# Side-chain changes in a minibinder for a MarR-type protein

The starting design is a 72-residue minibinder that lays two helices against an HTH marR-type domain-containing protein from Pseudomonadota. All structures and binding effects here are computed, not measured.

Target sequence: MPTSFNFIEAPGHQIRRAHQLSIALFMDETAGFDVTPVQFAILNALMDDPGEDQVTLSGRVAFDAATSGSVIGRLEAKGWVRRESDPVDKRRKLLWVTPEGQKVALQMKRAVSKVQSRLLEPLSAAERKRFGVLLGKLIAGHEGVD

Starting binder sequence: SEEEKLRERERLEDYLREGIKLYGKIAEVVKQLRKAGKLSKAEADKLLDQIRDQTDQFKAKVRQRIAELDAQ

The two are predicted to dock like this:
């Protein structure tokens, strides 16, 4: 039987602790890269959806437009992302990952995969599957419907 | 191999980029016809919306091929 309410053991606090751990592991595994989690998220999304509209991509990575524009500009300056006007709709900018950016993204994917393995290492295979289901249910329940 | 997947991905991205350019040329023709008075604003807007929809469908098909490649 669980004890009375304990803020340290409350799920909300544990989620904050797990997030901090995830970030620490990410920084450890990616120490050799000059890439932030947001930069990786953008590169990874563009590997799946090349030529995506900048506004649409920014919305998917869940940052405001100013932050996303600055991050994309830095990726472009590093030579990892190319930004081009949309020939069908010149009001839109299309984003492409360069060959060098693709190489970086693949190297980062391997490092990030190690982060996931390390993070979940204390859990059995069955526990990892259930944990993922429960987290997905929690998140989906708060994003609403329709 | 990962090298083969990367080269095939680059081919698909080139194909995607060239297809978008082609739809862009078609959209430019519609805009020129509107400017010349050969299409009303409503007619041109409808055609441009159709071109955008076809472009989006084309993008989705190519991205699906990329996803299938990654699943191999």
């Amino acid at each position: 039987m669980p004890t009375s309410f304990n803020f340290i053991e409350a799920p909300g606090h544990q989620i904050r602790r797990a997030h901090q751990l995830s970030i620490a592991l990410f920084m450890d595994e990616t120490a050799g890269f000059d890439v932030t989690p947001v930069q990786f998220a953008i590169l990874n999304a563009l590997m799946d959806d090349p030529g995506e509209d900048q506004v649409t991509l920014s919305g998917r990575v869940a940052f405001d437009a100013a932050t996303s524009g600055s991050v994309i500009g830095r990726l472009e300056a590093k030579g990892w992302v190319r930004r081009e006007s949309d020939p069908v709709d010149k009001r839109r900018k299309l984003l492409w990952v360069t060959p060098e950016g693709q190489k970086v993204a693949l190297q980062m994917k391997r490092a990030v995969s190690k982060v996931q393995s390390r993070l979940l290492e204390p859990l059995s295979a069955a526990e990892r599957k259930r944990f993922g289901v429960l987290l997905g249910k929690l998140i989906a329940g708060h994003e609403g419907v329709d | 191999s990962e090298e083969e997947k990367l080269r095939e991905r680059e081919r698909l991205e080139d194909y995607l980029r060239e297809g978008i350019k082609l739809y862009g040329k078609i959209a430019e023709v519609v805009k020129q016809l509107r400017k010349a008075g050969k299409l009303s604003k409503a007619e041109a807007d409808k055609l441009l919306d159709q071109i955008r929809d076809q472009t989006d469908q084309f993008k989705a098909k190519v991205r699906q091929r990329i996803a299938e490649l990654d699943a191999q």

Binder helix 1 supplies most of the nonpolar contact, covering target M47, P50, P87 and W96. Helix 2 meets target loops around P50 and V88. Each variant makes one mutation in the template, the best binder so far.

## E to Y at position 13

In helix 1, E13 rests against target P50 and hydrogen-bonds to Q102. Relative to the template, tyrosine makes the predicted interaction stronger, and it is kept. Y13 contacts target P50, V97 and Q102 and hydrogen-bonds to the M47 backbone. Its ring probably buries more nonpolar surface.

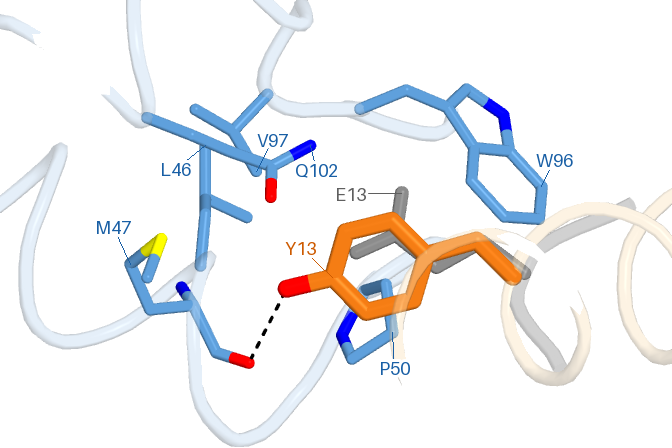
E (gray) to Y (orange) at position 13, with target M47, P50, V97 and Q102 in blue. Each close-up shows one of several predicted models, with close polar atoms joined by dashes; the discussion ignores those that don't recur across predictions.

## I to N at position 66

I66, in helix 2, also leans on target P50. Asparagine is expected to weaken binding. It trades that contact for hydrogen bonds to the target backbone at M47 and D48, while binder R9 and R63 each lose one. The new bonds apparently cannot repay these losses.

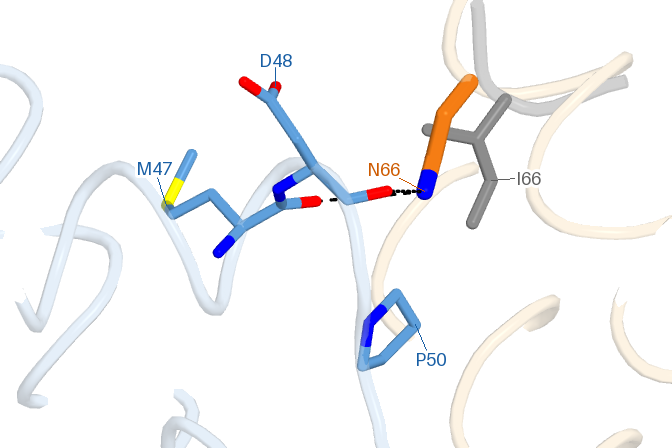
I to N at position 66, with target M47, D48 and P50.

## R to A at position 63

From helix 2, R63 forms salt bridges with target D49 and E52 and hydrogen-bonds to the P50 and G51 backbone. Modelling alanine suggests essentially unchanged binding. A63 only grazes the loop, but binder K59 picks up the bond to target G51, perhaps compensating.

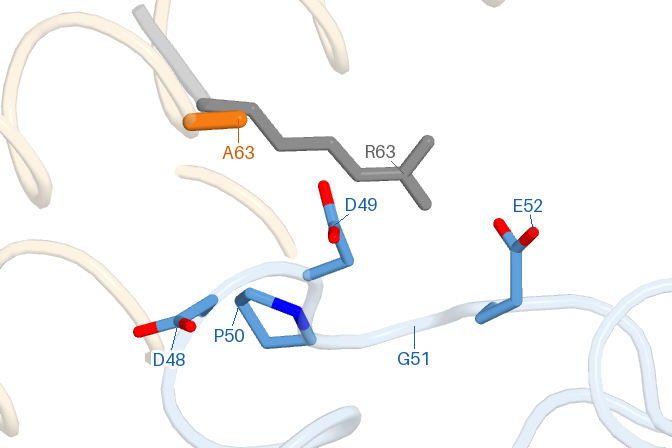
R to A at position 63, with target D49, G51 and E52.

## K to L at position 21

K21, in helix 1, just brushes target P87. The leucine variant is predicted to match the template. L21 sits more closely against that proline, but the extra contact seems to matter little.

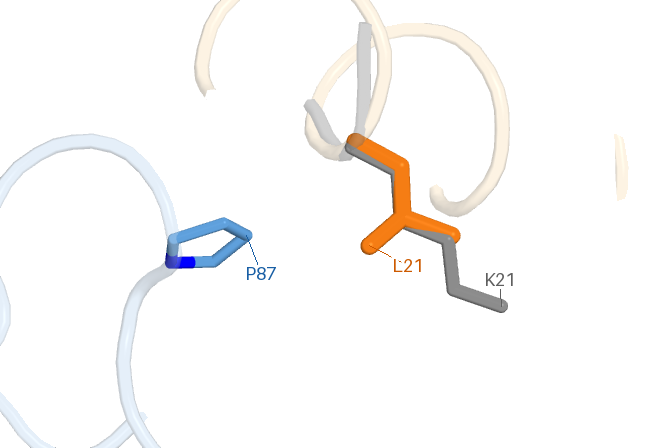
K to L at position 21, with target P87.

## R to N at position 9

R9, in helix 1, lies along target M47 and hydrogen-bonds to its backbone. Asparagine makes the computed interaction weaker than the template's. N9 loses both contacts and only skims target Q102, probably because it is too short.

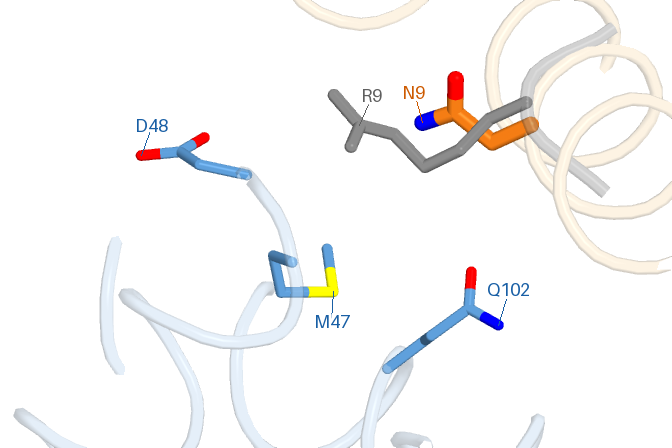
R to N at position 9, with target M47 and Q102.

## Y to W at position 13

Y13 touches target P50, V97 and Q102 and bonds to the M47 backbone. Tryptophan is expected to weaken binding greatly. It touches all four residues but lacks the hydrogen bond, and binder L6 leaves target L106. The larger ring may push helix 1 out of position.

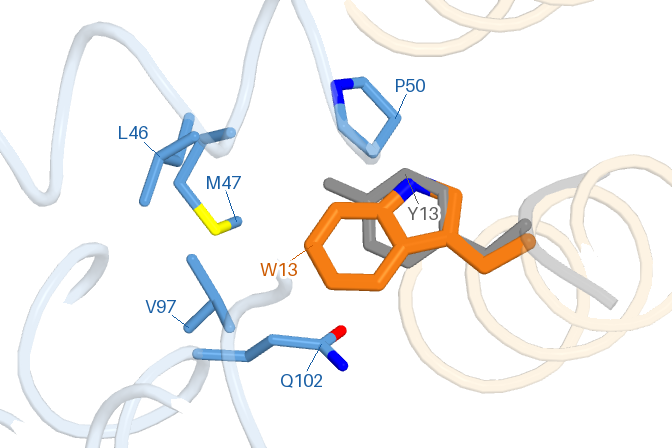
Y to W at position 13, with target M47, P50, V97 and Q102.

## G to F at position 24

G24, in helix 1, makes glancing contact with target P87 and V88. Modelling phenylalanine suggests much poorer binding. No reliable bound arrangement emerges, so there are no new contacts to interpret. Plausibly, the ring has no room beside this loop.

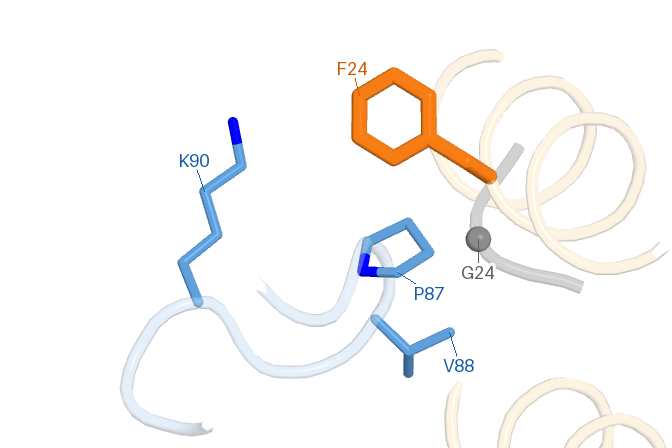
G to F at position 24, with target P87 and V88.

## R to E at position 17

R17, in helix 1, lies on target W96 and pairs with E84, close to the positive R82. The glutamate variant is predicted to perform about like the template. E17 still touches target W96 and now pairs with R82, close to the negative E84, so the charge effects probably balance. Binder L6 loses contact with target L106.

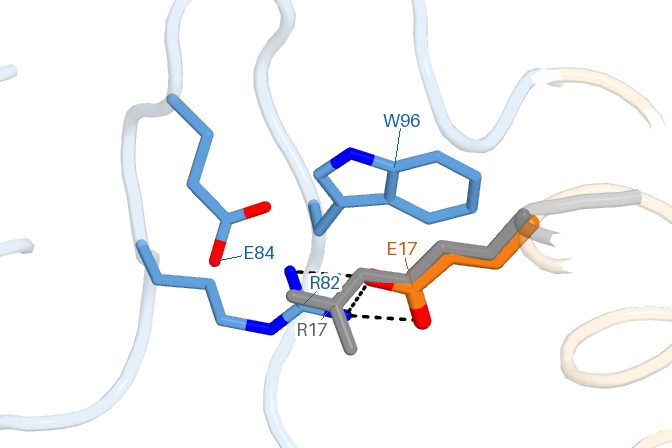
R to E at position 17, with target R82, E84 and W96.

## I to L at position 66

I66 sits against target P50. Leucine makes the predicted interaction neither stronger nor weaker. It retains the contact, probably because it matches isoleucine in size and nonpolar character.

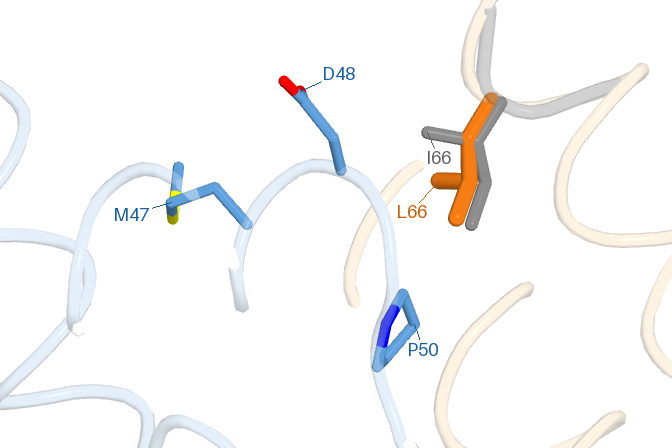
I to L at position 66, with target P50.

## L to I at position 16

L16, in helix 1, spans target P50 and W96. Isoleucine is expected to leave binding much as it is. I16 keeps only W96, and binder L6 loses target L106. A new hydrogen bond from binder K59 to the target G51 backbone may offset this.

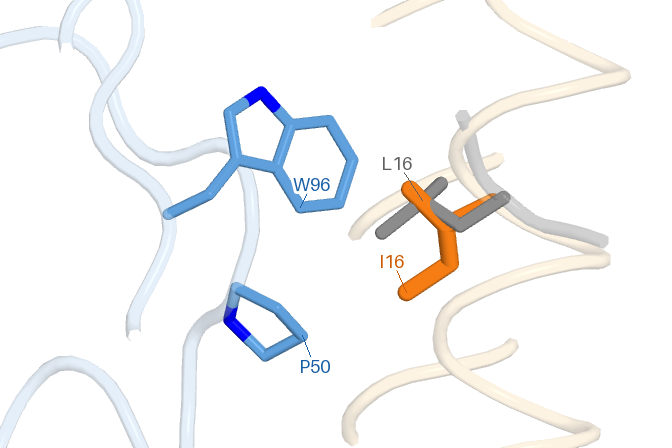
L to I at position 16, with target P50 and W96.

## E to Q at position 10

E10, in helix 1, hydrogen-bonds to target Q102. Modelling glutamine suggests better binding, and Q10 joins Y13 in the template. Its bonding partner is unchanged, so the contacts do not explain the gain.

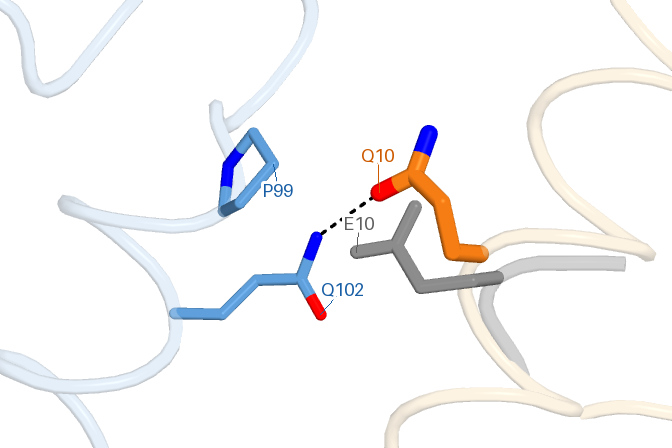
E to Q at position 10, with target P99 and Q102.

## R to L at position 52

R52, in helix 2, forms a salt bridge with target D89, near the positive R92. The leucine variant is predicted to underperform the template. L52 rests on target V88, apparently a poor exchange for the charge pair.

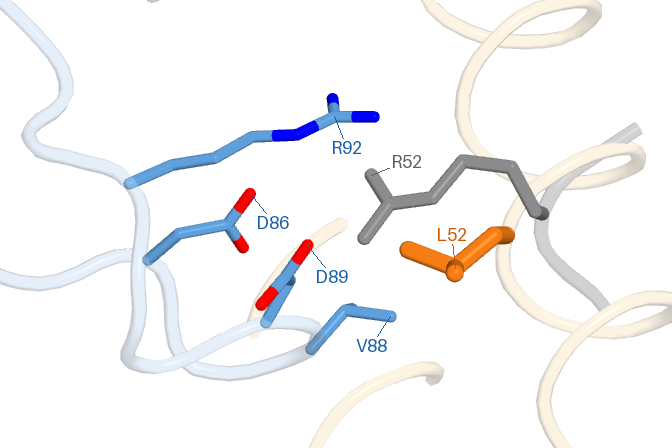
R to L at position 52, with target V88, D89 and R92.

## I to L at position 66, with Q10 present

In the updated template, I66 still contacts target P50. Leucine again leaves the computed interaction about as strong. L66 covers the same proline, suggesting that either branching pattern fits.

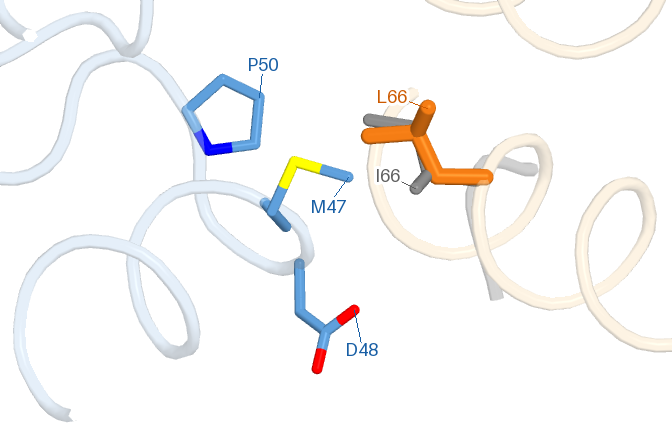
I to L at position 66, with target M47, D48 and P50.

## I to M at position 66

Methionine now replaces I66 beside target P50. This mutation is expected to weaken binding sharply. M66 still touches the proline, but binder Y13 exchanges its target contacts at M47 and Q102 for contact with W96 and a bond to the V97 backbone. The longer, flexible chain may disturb this shared patch.

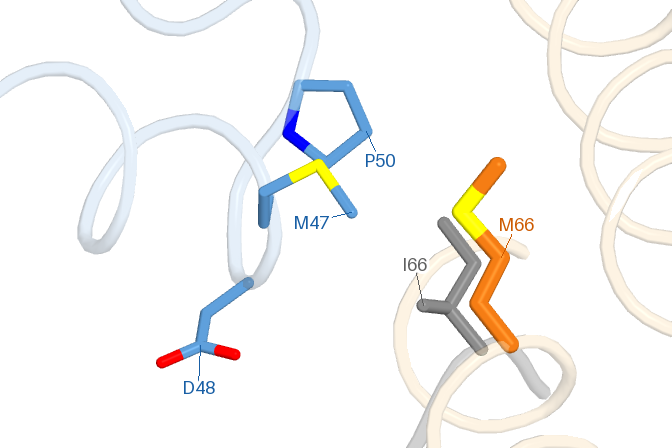
I to M at position 66, with target M47 and P50.

## Y to I at position 13

Y13 bonds to the target M47 backbone and contacts P50, V97 and Q102. Modelling isoleucine suggests better binding, and it enters the template. I13 nestles against target P50 and W96. Binder E2 gains a salt bridge to target R110, binder R9 a hydrogen bond to target Q102, and binder Q10 contact with target P99. A compact nonpolar group may seat the helix better than glutamate or either ring.

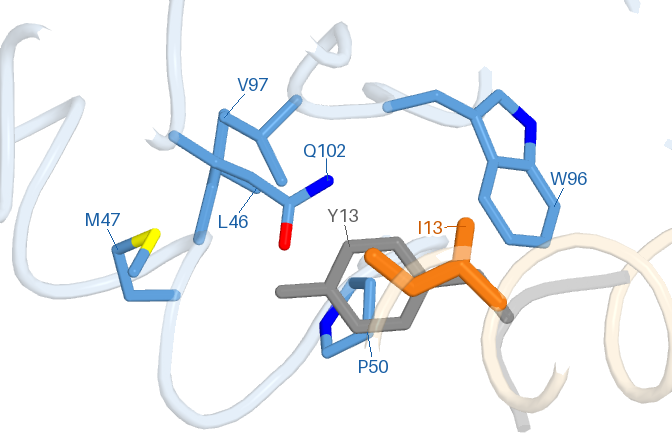
Y to I at position 13, with target P50, W96 and Q102.

## L to P at position 16

L16 shares target P50 and W96 with binder I13. The proline variant is predicted to fall far below the template. P16 keeps only W96, and binder I13 loses that contact. Binder R9 and R63 each lose a hydrogen bond, although R9 and K59 gain other polar contacts. Proline, lacking a backbone NH, probably distorts helix 1.

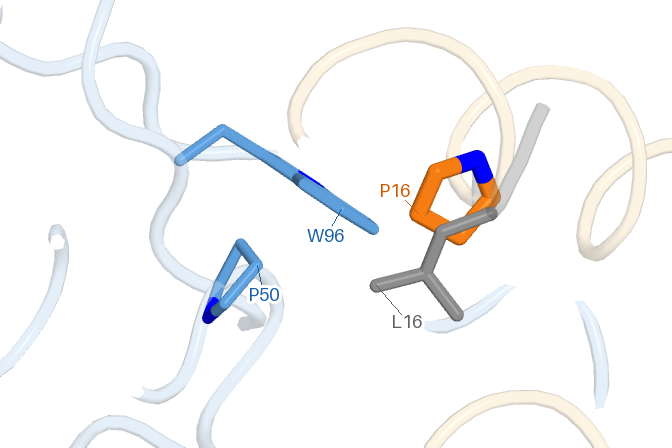
L to P at position 16, with target P50 and W96.

## E to L at position 2

E2, at the start of helix 1, pairs with target R110. Relative to the template, leucine makes little difference to predicted binding, so E2 stays. L2 finds no lasting target contact, suggesting that this peripheral salt bridge contributes little.

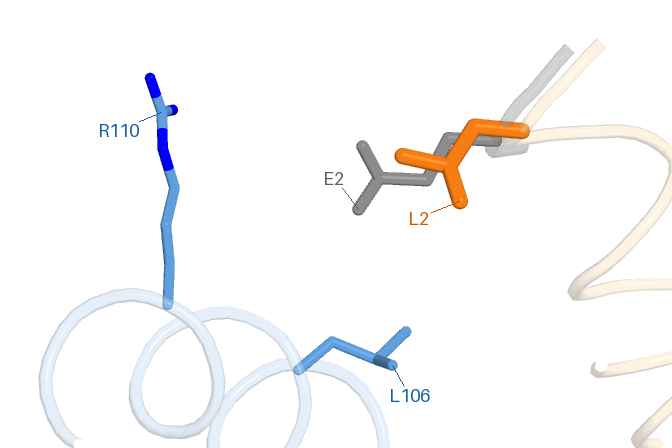
E to L at position 2, with target L106 and R110.

## The final design

The best design carries E to Q at position 10 and E to I at position 13. Its interface is confidently modelled, and its predicted binding is far better than the starting design's.

Final binder sequence: SEEEKLRERQRLIDYLREGIKLYGKIAEVVKQLRKAGKLSKAEADKLLDQIRDQTDQFKAKVRQRIAELDAQ

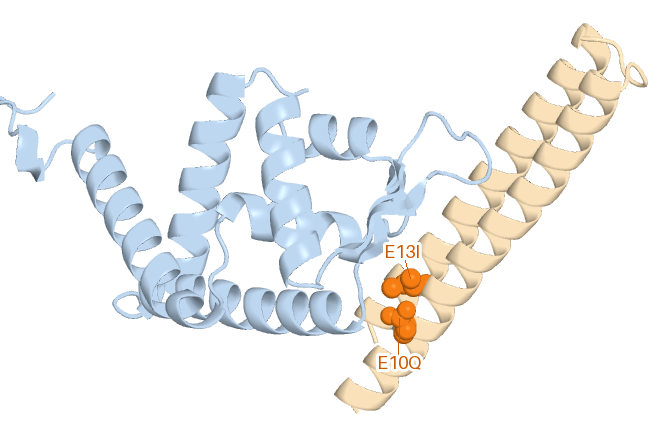
The final complex, with the target pale blue, the binder pale orange, and binder Q10 and I13 as orange spheres.

## What this target wants from a binder

The predictions favor branched nonpolar side chains around target P50 and W96: isoleucine at binder position 13, and leucine or isoleucine at 16 and 66. Binder I20 extends this patch but is untested.

Around that core, they favor glutamine at binder position 10 and arginine at 9, which reaches the target M47 backbone. Arginine also outranks leucine at 52, although its salt bridge is not among the final contacts. Positions 2, 17, 21 and 63 tolerate the mutations tried.

The predictions argue most strongly against tryptophan at 13, proline at 16, phenylalanine in place of glycine at 24, and methionine at 66. They also disfavor asparagine at 9 or 66.